The surface this binder covered lies on a PTS EIIB type-3 domain-containing protein from Thomasclavelia. It consists mostly of loops, with exposed hydrophobic side chains set among polar ones.

Target sequence: MKRILLLCAAGITTSLLTKKLDDLIREVNEEYQVIACPVAEVAIQGIQAEILLLSPQVRFNYAKIQQMFPDKLVLKIGAEDYKNLNAEKIIKDLKNNLK

Starting binder: GSESANEAFKAALLDMFPTARGYVRRINRAGNRRKRRLTLRGYRRISRRYRRVIRRFKAAGGDAELLENAEFFFEEADDYYNEVLREVA

The predicted pose of the binder on its target:
């Protein structure tokens, strides 16, 4: 099972968005799962992740996280997409970056 | 300089996140009386730190994009705490 981490600050909105993303990605590719990860744990949990998605609250840490995992895909989620739980748009953006 | 203020601000936010997460986890598991008590405590603590950190950052002429990220965090936390307080009123 390949992991996509949704990086968060406090975990308030993350569980619903995580489930929506997980459901959608499984429809496209059953090998992937989406799991929430507090940004404080990224150095450890990121090792086994294939893709890192940054929630808006933690986007400021993008450069440091990309440096930590130079060969991994690190994407910033737009504030509107996150706020509106627009999982379809987030998956579309993710797919566009995999090519 | 503003670069130093930006880095101090990022560090302050990163330091605040585990505390905020801890409150959310405990509140979500708690029964109504404990949930109310934890929410009031968490709301007060996070709000106080946030206001202090933001005030210092603005006074230092900090980056507007970083401020926007922090405001998103606090708005989300504020909405959560108030929703919980309405539930257990």
């Amino acid at each position: 099972m390949k992991r996509i981490l949704l990086l968060c600050a406090a975990g308030i909105t993350t569980s619903l968005l995580t489930k929506k993303l997980d459901d959608l990605i499984r429809e496209v590719n059953e090998e992937y799962q989406v799991i929430a990860c507090p940004v404080a744990e990224v150095a450890i949990q990121g090792i086994q992740a294939e893709i890192l998605l940054l929630s808006p609250q933690v986007r400021f840490n993008y450069a440091k996280i990309q440096q930590m995992f130079p060969d991994k895909l690190v994407l910033k989620i737009g504030a509107e997409d996150y706020k509106n739980l627009n999982a379809e748009k987030i998956i579309k953006d993710l797919k566009n970056n995999l090519k | 300089g503003s670069e130093s203020a930006n880095e101090a601000f990022k560090a302050a936010l990163l330091d605040m996140f585990p505390t905020a997460r801890g409150y959310v986890r405990r509140i979500n598991r708690a029964g109504n009386r404990r949930k109310r008590r934890l929410t009031l405590r968490g709301y007060r603590r996070i709000s106080r730190r946030y206001r202090r950190v933001i005030r210092r950052f603005k006074a230092a002429g900090g980056d507007a994009e970083l401020l926007e990220n922090a405001e998103f965090f606090f708005e989300e936390a504020d909405d959560y705490y108030n929703e919980v307080l309405r539930e257990v009123a």

The binder's first helix laid K10, L13, L14 and F17 against target F60, with R21 and V24 reaching toward target A10 and I12. Its third helix supplied L66, F72, F73, E76 and Y80, with E76 hydrogen bonding to target T13 and Q57. Every structure and every effect on binding described here was computed, not measured. Each round applied several swaps to the incumbent, the best design up to that point.

## Round 1

In the N6D, D15K, N28R variant, the predicted interaction with the target was greatly weakened, and no reliable pose emerged. None of these first-helix positions had been in steady contact with the target, so the contacts did not explain the loss.

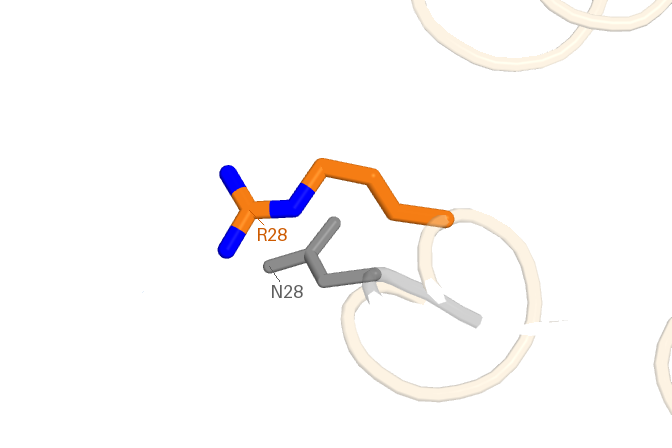
N28R overlaid on the starting pose, with no target residue near enough to draw; close-ups show old side chains gray, new ones orange and target residues blue. In every panel, a dashed line is a polar contact in that particular model; only those that persist from model to model count as bonds in the text.

## Round 2

Predicted binding with L14F, F73T and Y80Q worsened sharply, leaving the binder's placement uncertain. L14 had rested on target F60, F73 on target A9 and Q57, and Y80 on target I12. Trading two aromatic rings for smaller polar groups probably stripped away hydrophobic cover.

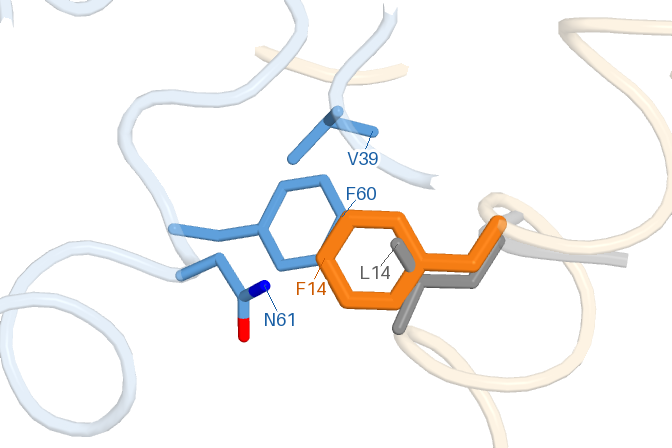
L14F overlaid on the starting pose, with target V39, F60 and N61.

## Round 3

In this binder, L13R, R21H and E76K greatly reduced expected binding, and no convincing complex formed. L13R put a charge where leucine had met target F60, and R21H shortened a side chain lying along target A10 and P38. Lysine at 76 could not accept the hydrogen bonds that glutamate had made with target T13 and Q57, another plausible cost.

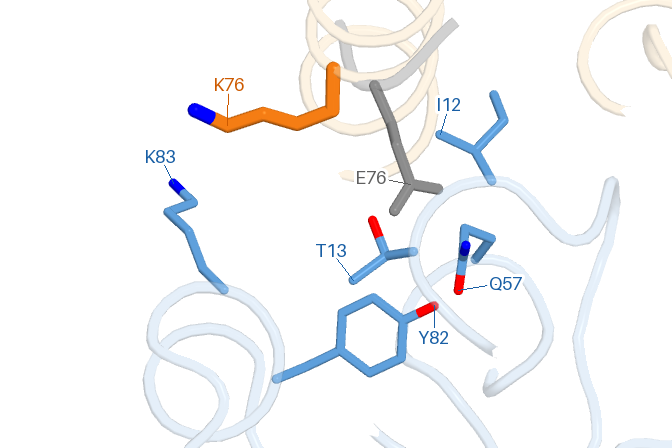
E76K overlaid on the starting pose, with target I12, T13, Q57, Y82 and K83.

## Round 4

On a first look, R21Y, E65M and F72A seemed to hurt predicted binding badly, with no trustworthy pose. F72 had spread across target P56, Q57, A79, Y82 and K83, a patch alanine could hardly fill. R21's packing on target A10 and P38 was also at stake, whereas E65 had only grazed target R59.

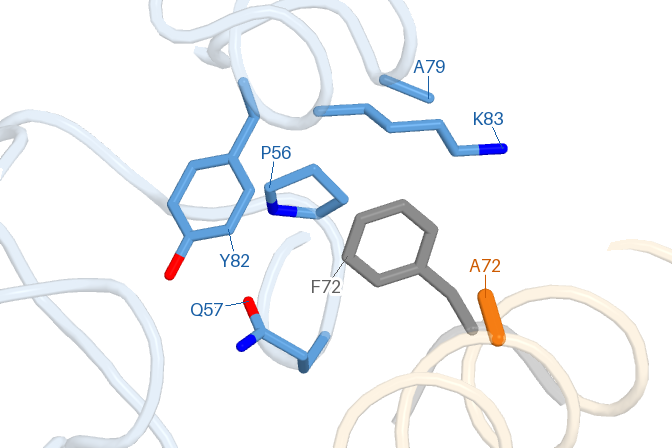
F72A overlaid on the starting pose, with target P56, Q57, A79, Y82 and K83.

## Round 5

In the K10R, L13P, V24M variant, the modelled interaction was much weaker and the pose unresolved. K10 and L13 had leaned on target F60, and V24 on target I12. Proline was the obvious suspect, since it interrupts a helix's backbone hydrogen bonding, but it was not tested alone.

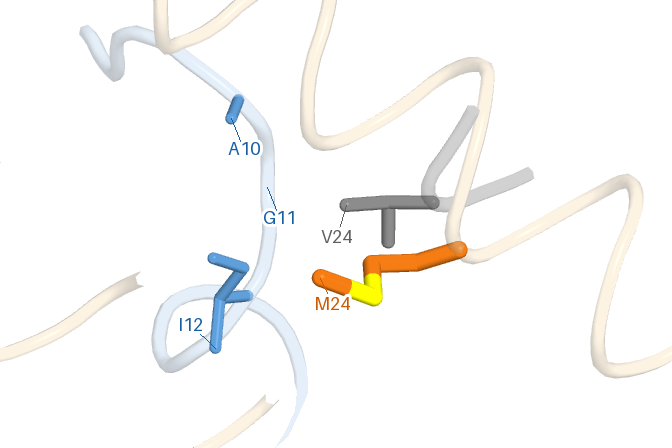
V24M overlaid on the starting pose, with target A10, G11 and I12.

## Round 6

Computed binding with K10Q, F17N and E76P fell steeply, and the binder found no dependable position. F17 had sat among target A9, V39, V58 and F60, a greasy setting ill suited to asparagine. Proline at 76 removed the carboxylate facing target T13 and Q57 and may have distorted the third helix, while K10Q altered the rim beside target F60.

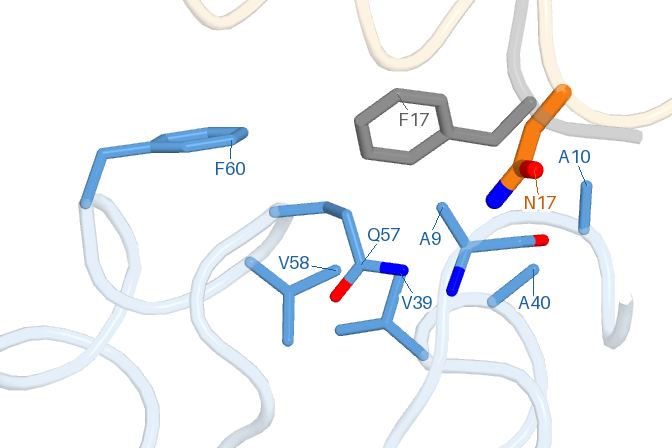
F17N overlaid on the starting pose, with target A9, V39, V58, F60 and their neighbours.

## Round 7

Here N69S, A77V and Y80F greatly boosted predicted binding, and this variant became the incumbent. N69 had only brushed target P56, Q57, R59 and F60, whereas S69 hydrogen bonded to the P56 backbone and settled against Q57 and F60. Binder E68, itself unchanged, gained a salt bridge to target R59, so the smaller serine may have let the helix seat more closely.

F80 kept tyrosine's packing on target I12, and V77, like the alanine before it, hardly reached that residue. The new contacts pointed to serine, though the three swaps were never separated.

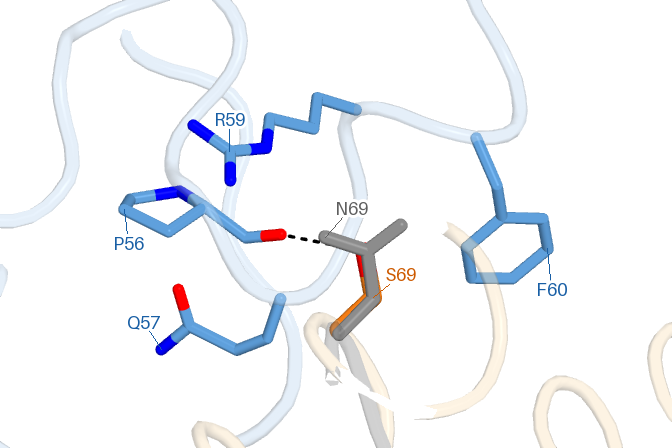
N69S with target P56, Q57, R59 and F60.

## Round 8

At first pass, D15A, N28R and F72L seemed to help predicted binding, by a clear but smaller margin, and all were carried forward in the new incumbent. Where N28 had made no lasting contact, R28 hydrogen bonded to the backbone of target G11 and I12, a job suited to a long, donor-rich side chain. L72 kept phenylalanine's hold on target P56 and A79 but gave up Q57, and position 15 stayed off the interface.

N28R had also been part of round 1, so any benefit apparently depended on the surrounding sequence.

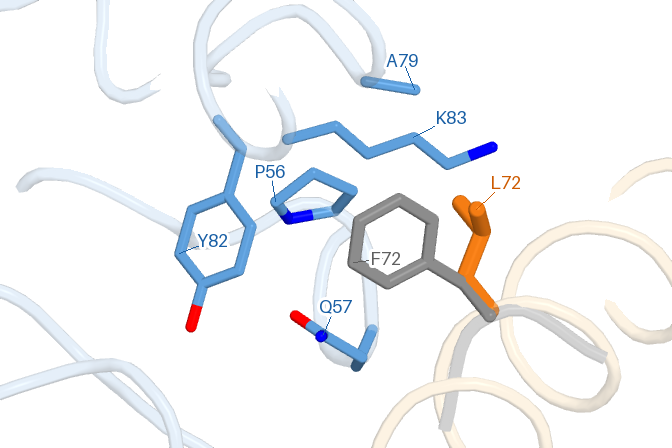
F72L with target P56, Q57, A79, Y82 and K83.

## Round 9

In the F17L, E68K, S69M variant, the computed interaction was severely weakened, with no credible pose. Lysine at 68 set a positive charge opposite target R59, where a salt bridge had been. Methionine lacked serine's hydroxyl for the target P56 backbone, and leucine offered less surface than F17 to the patch around target V39 and F60.

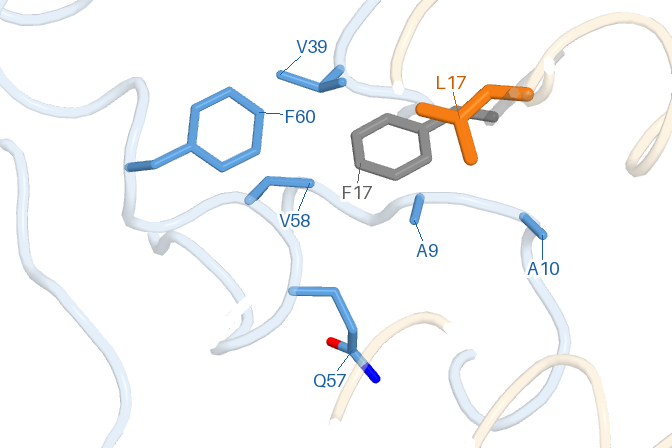
F17L overlaid on the incumbent's pose, with target A9, V39, V58, F60 and their neighbours.

## Round 10

Expected binding with E71R, L72A and E83R worsened, plainly but not drastically. A72 still met target P56 and picked up Q57 but lost A79, and binder S69 slipped off target Q57. R71, like E71, made no stable contact, while R83 newly skimmed target I12. Alanine was probably too short to span the patch, though the added positive charge may also have mattered.

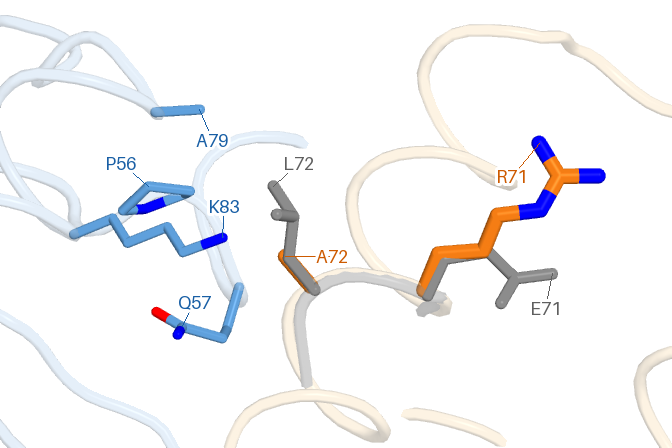
L72A and E71R with target P56, Q57, A79 and K83.

## Round 11

In this design, F17Y, F73M and V77I cut predicted binding heavily, and the complex could not be placed reliably. Tyrosine brought a hydroxyl into F17's hydrophobic seat, and methionine replaced the flat ring lying on target A9 and Q57. V77 had been marginal to target I12. The swaps looked conservative, which suggested a tight fit in this region.

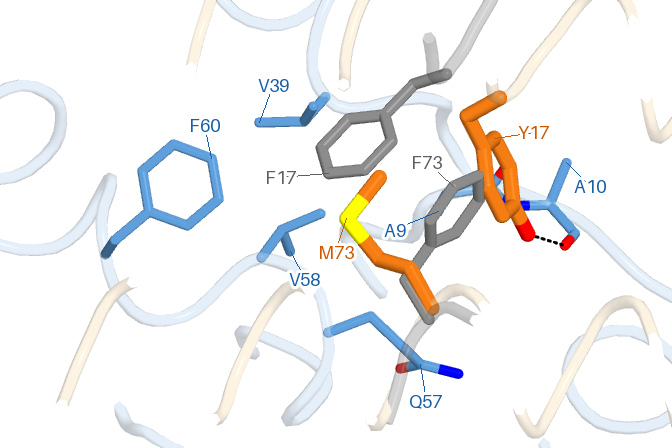
F17Y and F73M with target A9, A10, V39, Q57, V58 and F60.

## Round 12

A first reading of E68Y, S69F and F73V suggested serious harm to predicted binding, without a settled pose. Tyrosine could not keep the salt bridge to target R59, and valine offered less cover for target A9 and Q57. Phenylalanine was probably too large for serine's place against the target P56 backbone.

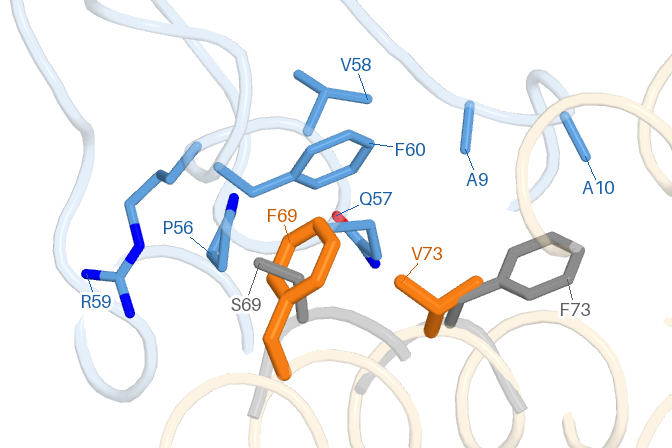
S69F and F73V overlaid on the incumbent's pose, with target A9, A10 and P56 through F60.

## Round 13

In the K10V, R28F, E75Q variant, the predicted interaction was much weakened. V10 still lay against target F60, as lysine had. F28, however, lost arginine's hydrogen bonds to the backbone of target G11 and I12, and Q75 lost a salt bridge that E75 had made with target K83. Those polar contacts at the edge were the likelier cost.

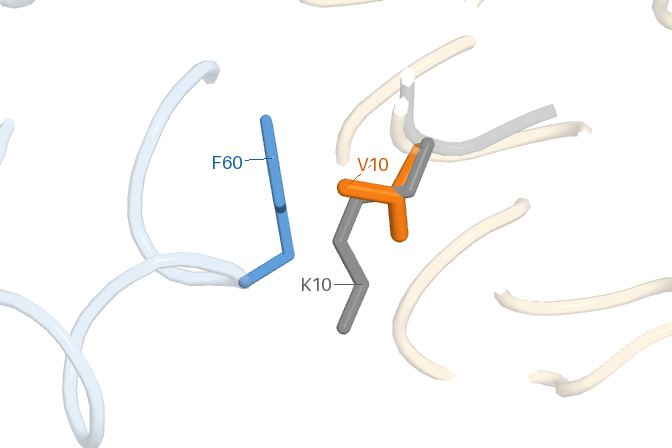
K10V with target F60.

## Round 14

Modelled binding with K10R, Y43F and E65W worsened greatly, and the binder adopted a different pose. E65 had just reached target K76, but W65 lay on target V39, V42, K64 and M68. R10 left target F60 for glancing contact with A40 and I44, while position 43, in the binder's second helix, still grazed target I12. The tryptophan may have drawn the binder toward a competing patch.

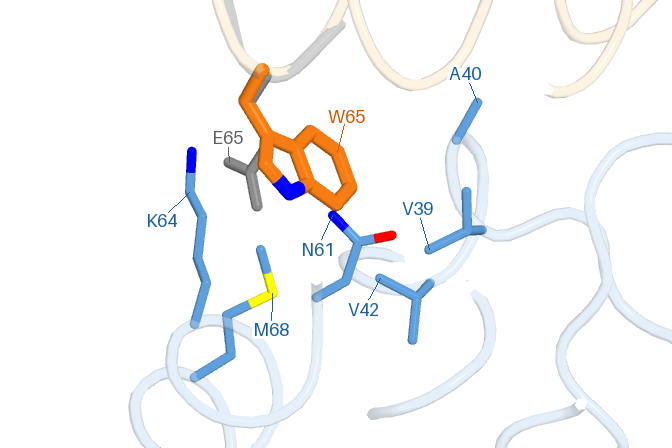
E65W with the old binder laid onto the new pose, showing target V39, A40, V42, N61, K64 and M68.

## Round 15

In this binder, L72D, E75W and F80W strongly reduced computed binding, leaving no well-defined complex. Aspartate put a charge against nonpolar target P56 and A79, and W75 forfeited the salt bridge to target K83. W80 enlarged the ring on target I12, perhaps beyond the room available.

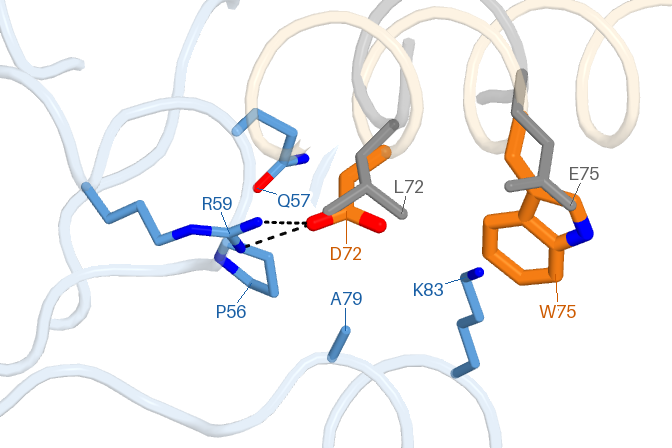
L72D and E75W with target P56, Q57, R59, A79 and K83.

## Round 16

On first inspection, F17L, E65F and V77Q seemed very damaging to predicted binding, and the pose was again indeterminate. E65 and V77 had made only fringe contact with target K76 and I12, respectively. That left the loss of F17's ring from its hydrophobic seat as the simplest reading, consistent with round 9.

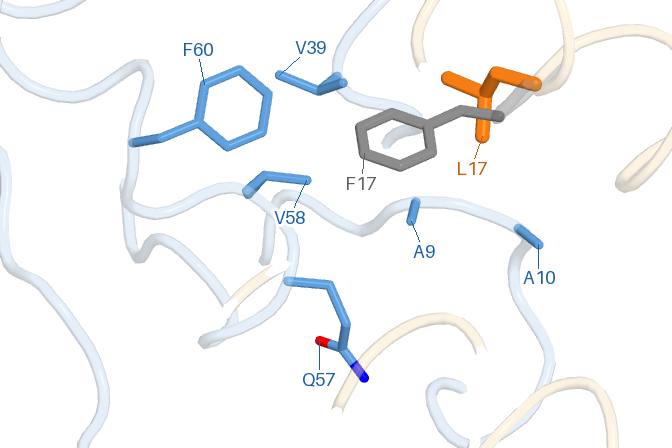
F17L overlaid on the incumbent's pose, with target A9, A10, V39, Q57, V58 and F60.

## Round 17

In the F17Y, E75Q, E76T variant, the expected interaction was far weaker, with no secure placement. Besides adding a hydroxyl at 17, it neutralized the partner of target K83. Threonine was probably too short to replace E76, which had rested on target I12 and hydrogen bonded to Q57 and to both the side chain and backbone of T13.

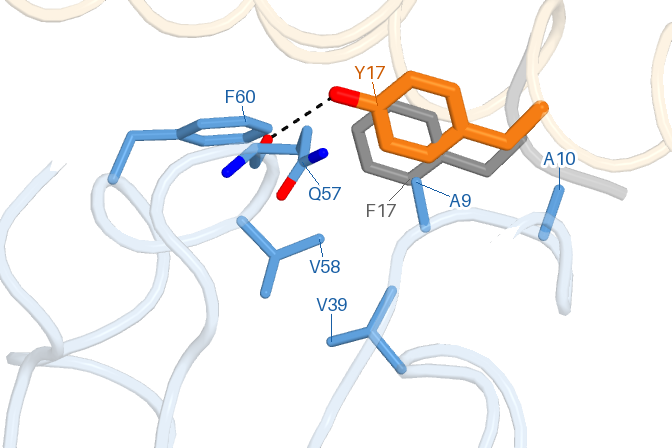
F17Y with target A9, A10, V39, Q57, V58 and F60.

## Round 18

Predicted binding with E68D, S69H and F73Y dropped sharply, and no pose stood out. Aspartate kept the charge but shortened the reach toward target R59, and tyrosine added a hydroxyl near target A9 and Q57. Histidine may have crowded the target P56 loop, which would fit the other large residues tried at 69.

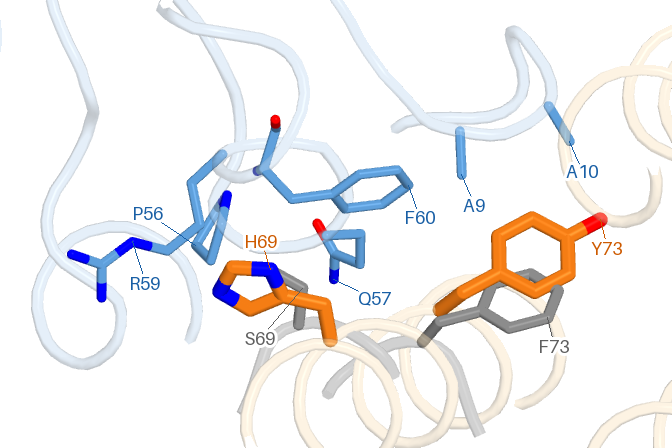
S69H and F73Y overlaid on the incumbent's pose, with target A9, A10, P56, Q57, R59 and F60.

## Round 19

Here A20L, V24I and E65M greatly reduced modelled binding, although the contacts hardly moved. L20 skimmed target A10 as alanine had, I24 kept valine's packing on target I12, and M65 lost only a faint touch on target K76. These changes did not account for so large a drop.

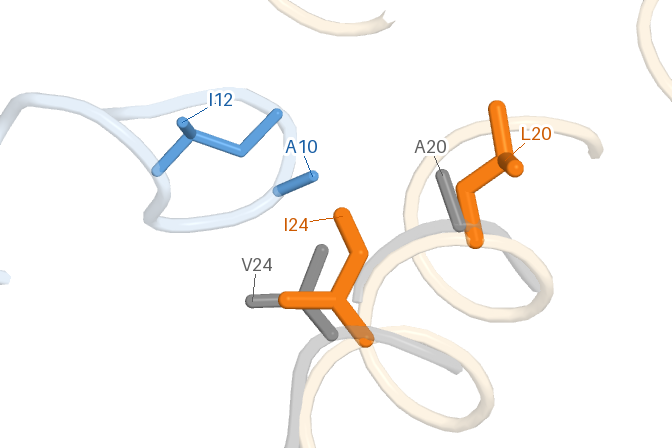
V24I and A20L with target A10 and I12.

## What this target wants

The best design was the round 8 incumbent, carrying D15A, N28R, N69S, F72L, A77V and Y80F. Its predicted binding was far better than the start's, with a confidently modelled interface.

Final binder: GSESANEAFKAALLAMFPTARGYVRRIRRAGNRRKRRLTLRGYRRISRRYRRVIRRFKAAGGDAELLESAELFFEEVDDFYNEVLREVA

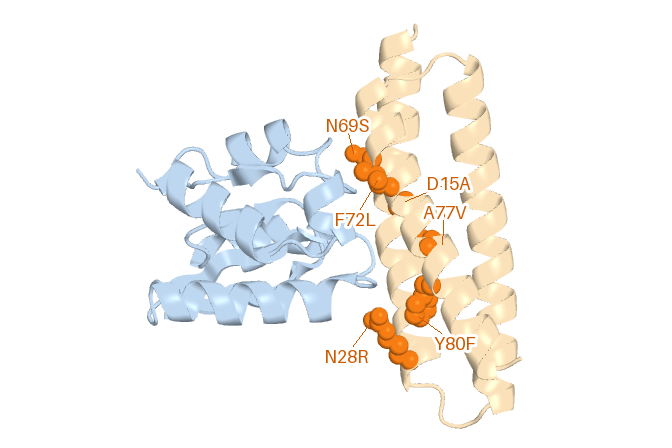
The whole final complex, with the target pale blue, the binder pale orange and side chains that differ from the start as orange spheres.

Because swaps always came in groups, preferences at single positions remained inferences. The predictions favored a hydrophobic centre: phenylalanine at binder 17 against target A9, V39, V58 and F60, with leucines at 13, 14 and 66 also covering F60. They favored phenylalanine at 73 over target A9 and Q57, a nonpolar side chain as large as leucine at 72 on target P56 and A79, and V24 and F80 on target I12.

Around that centre, they favored a small hydroxyl at binder 69 for the target P56 backbone and arginine at 28 for the backbone of target G11 and I12. Glutamates at 68 and 75 paired with target R59 and K83, and one at 76 hydrogen bonded to target T13 and Q57.

The predictions argued against replacing F17 or F73, even with close relatives, and against bulk at 69, alanine or a charge at 72, prolines in the contact helices, and neutralizing or reversing those glutamates.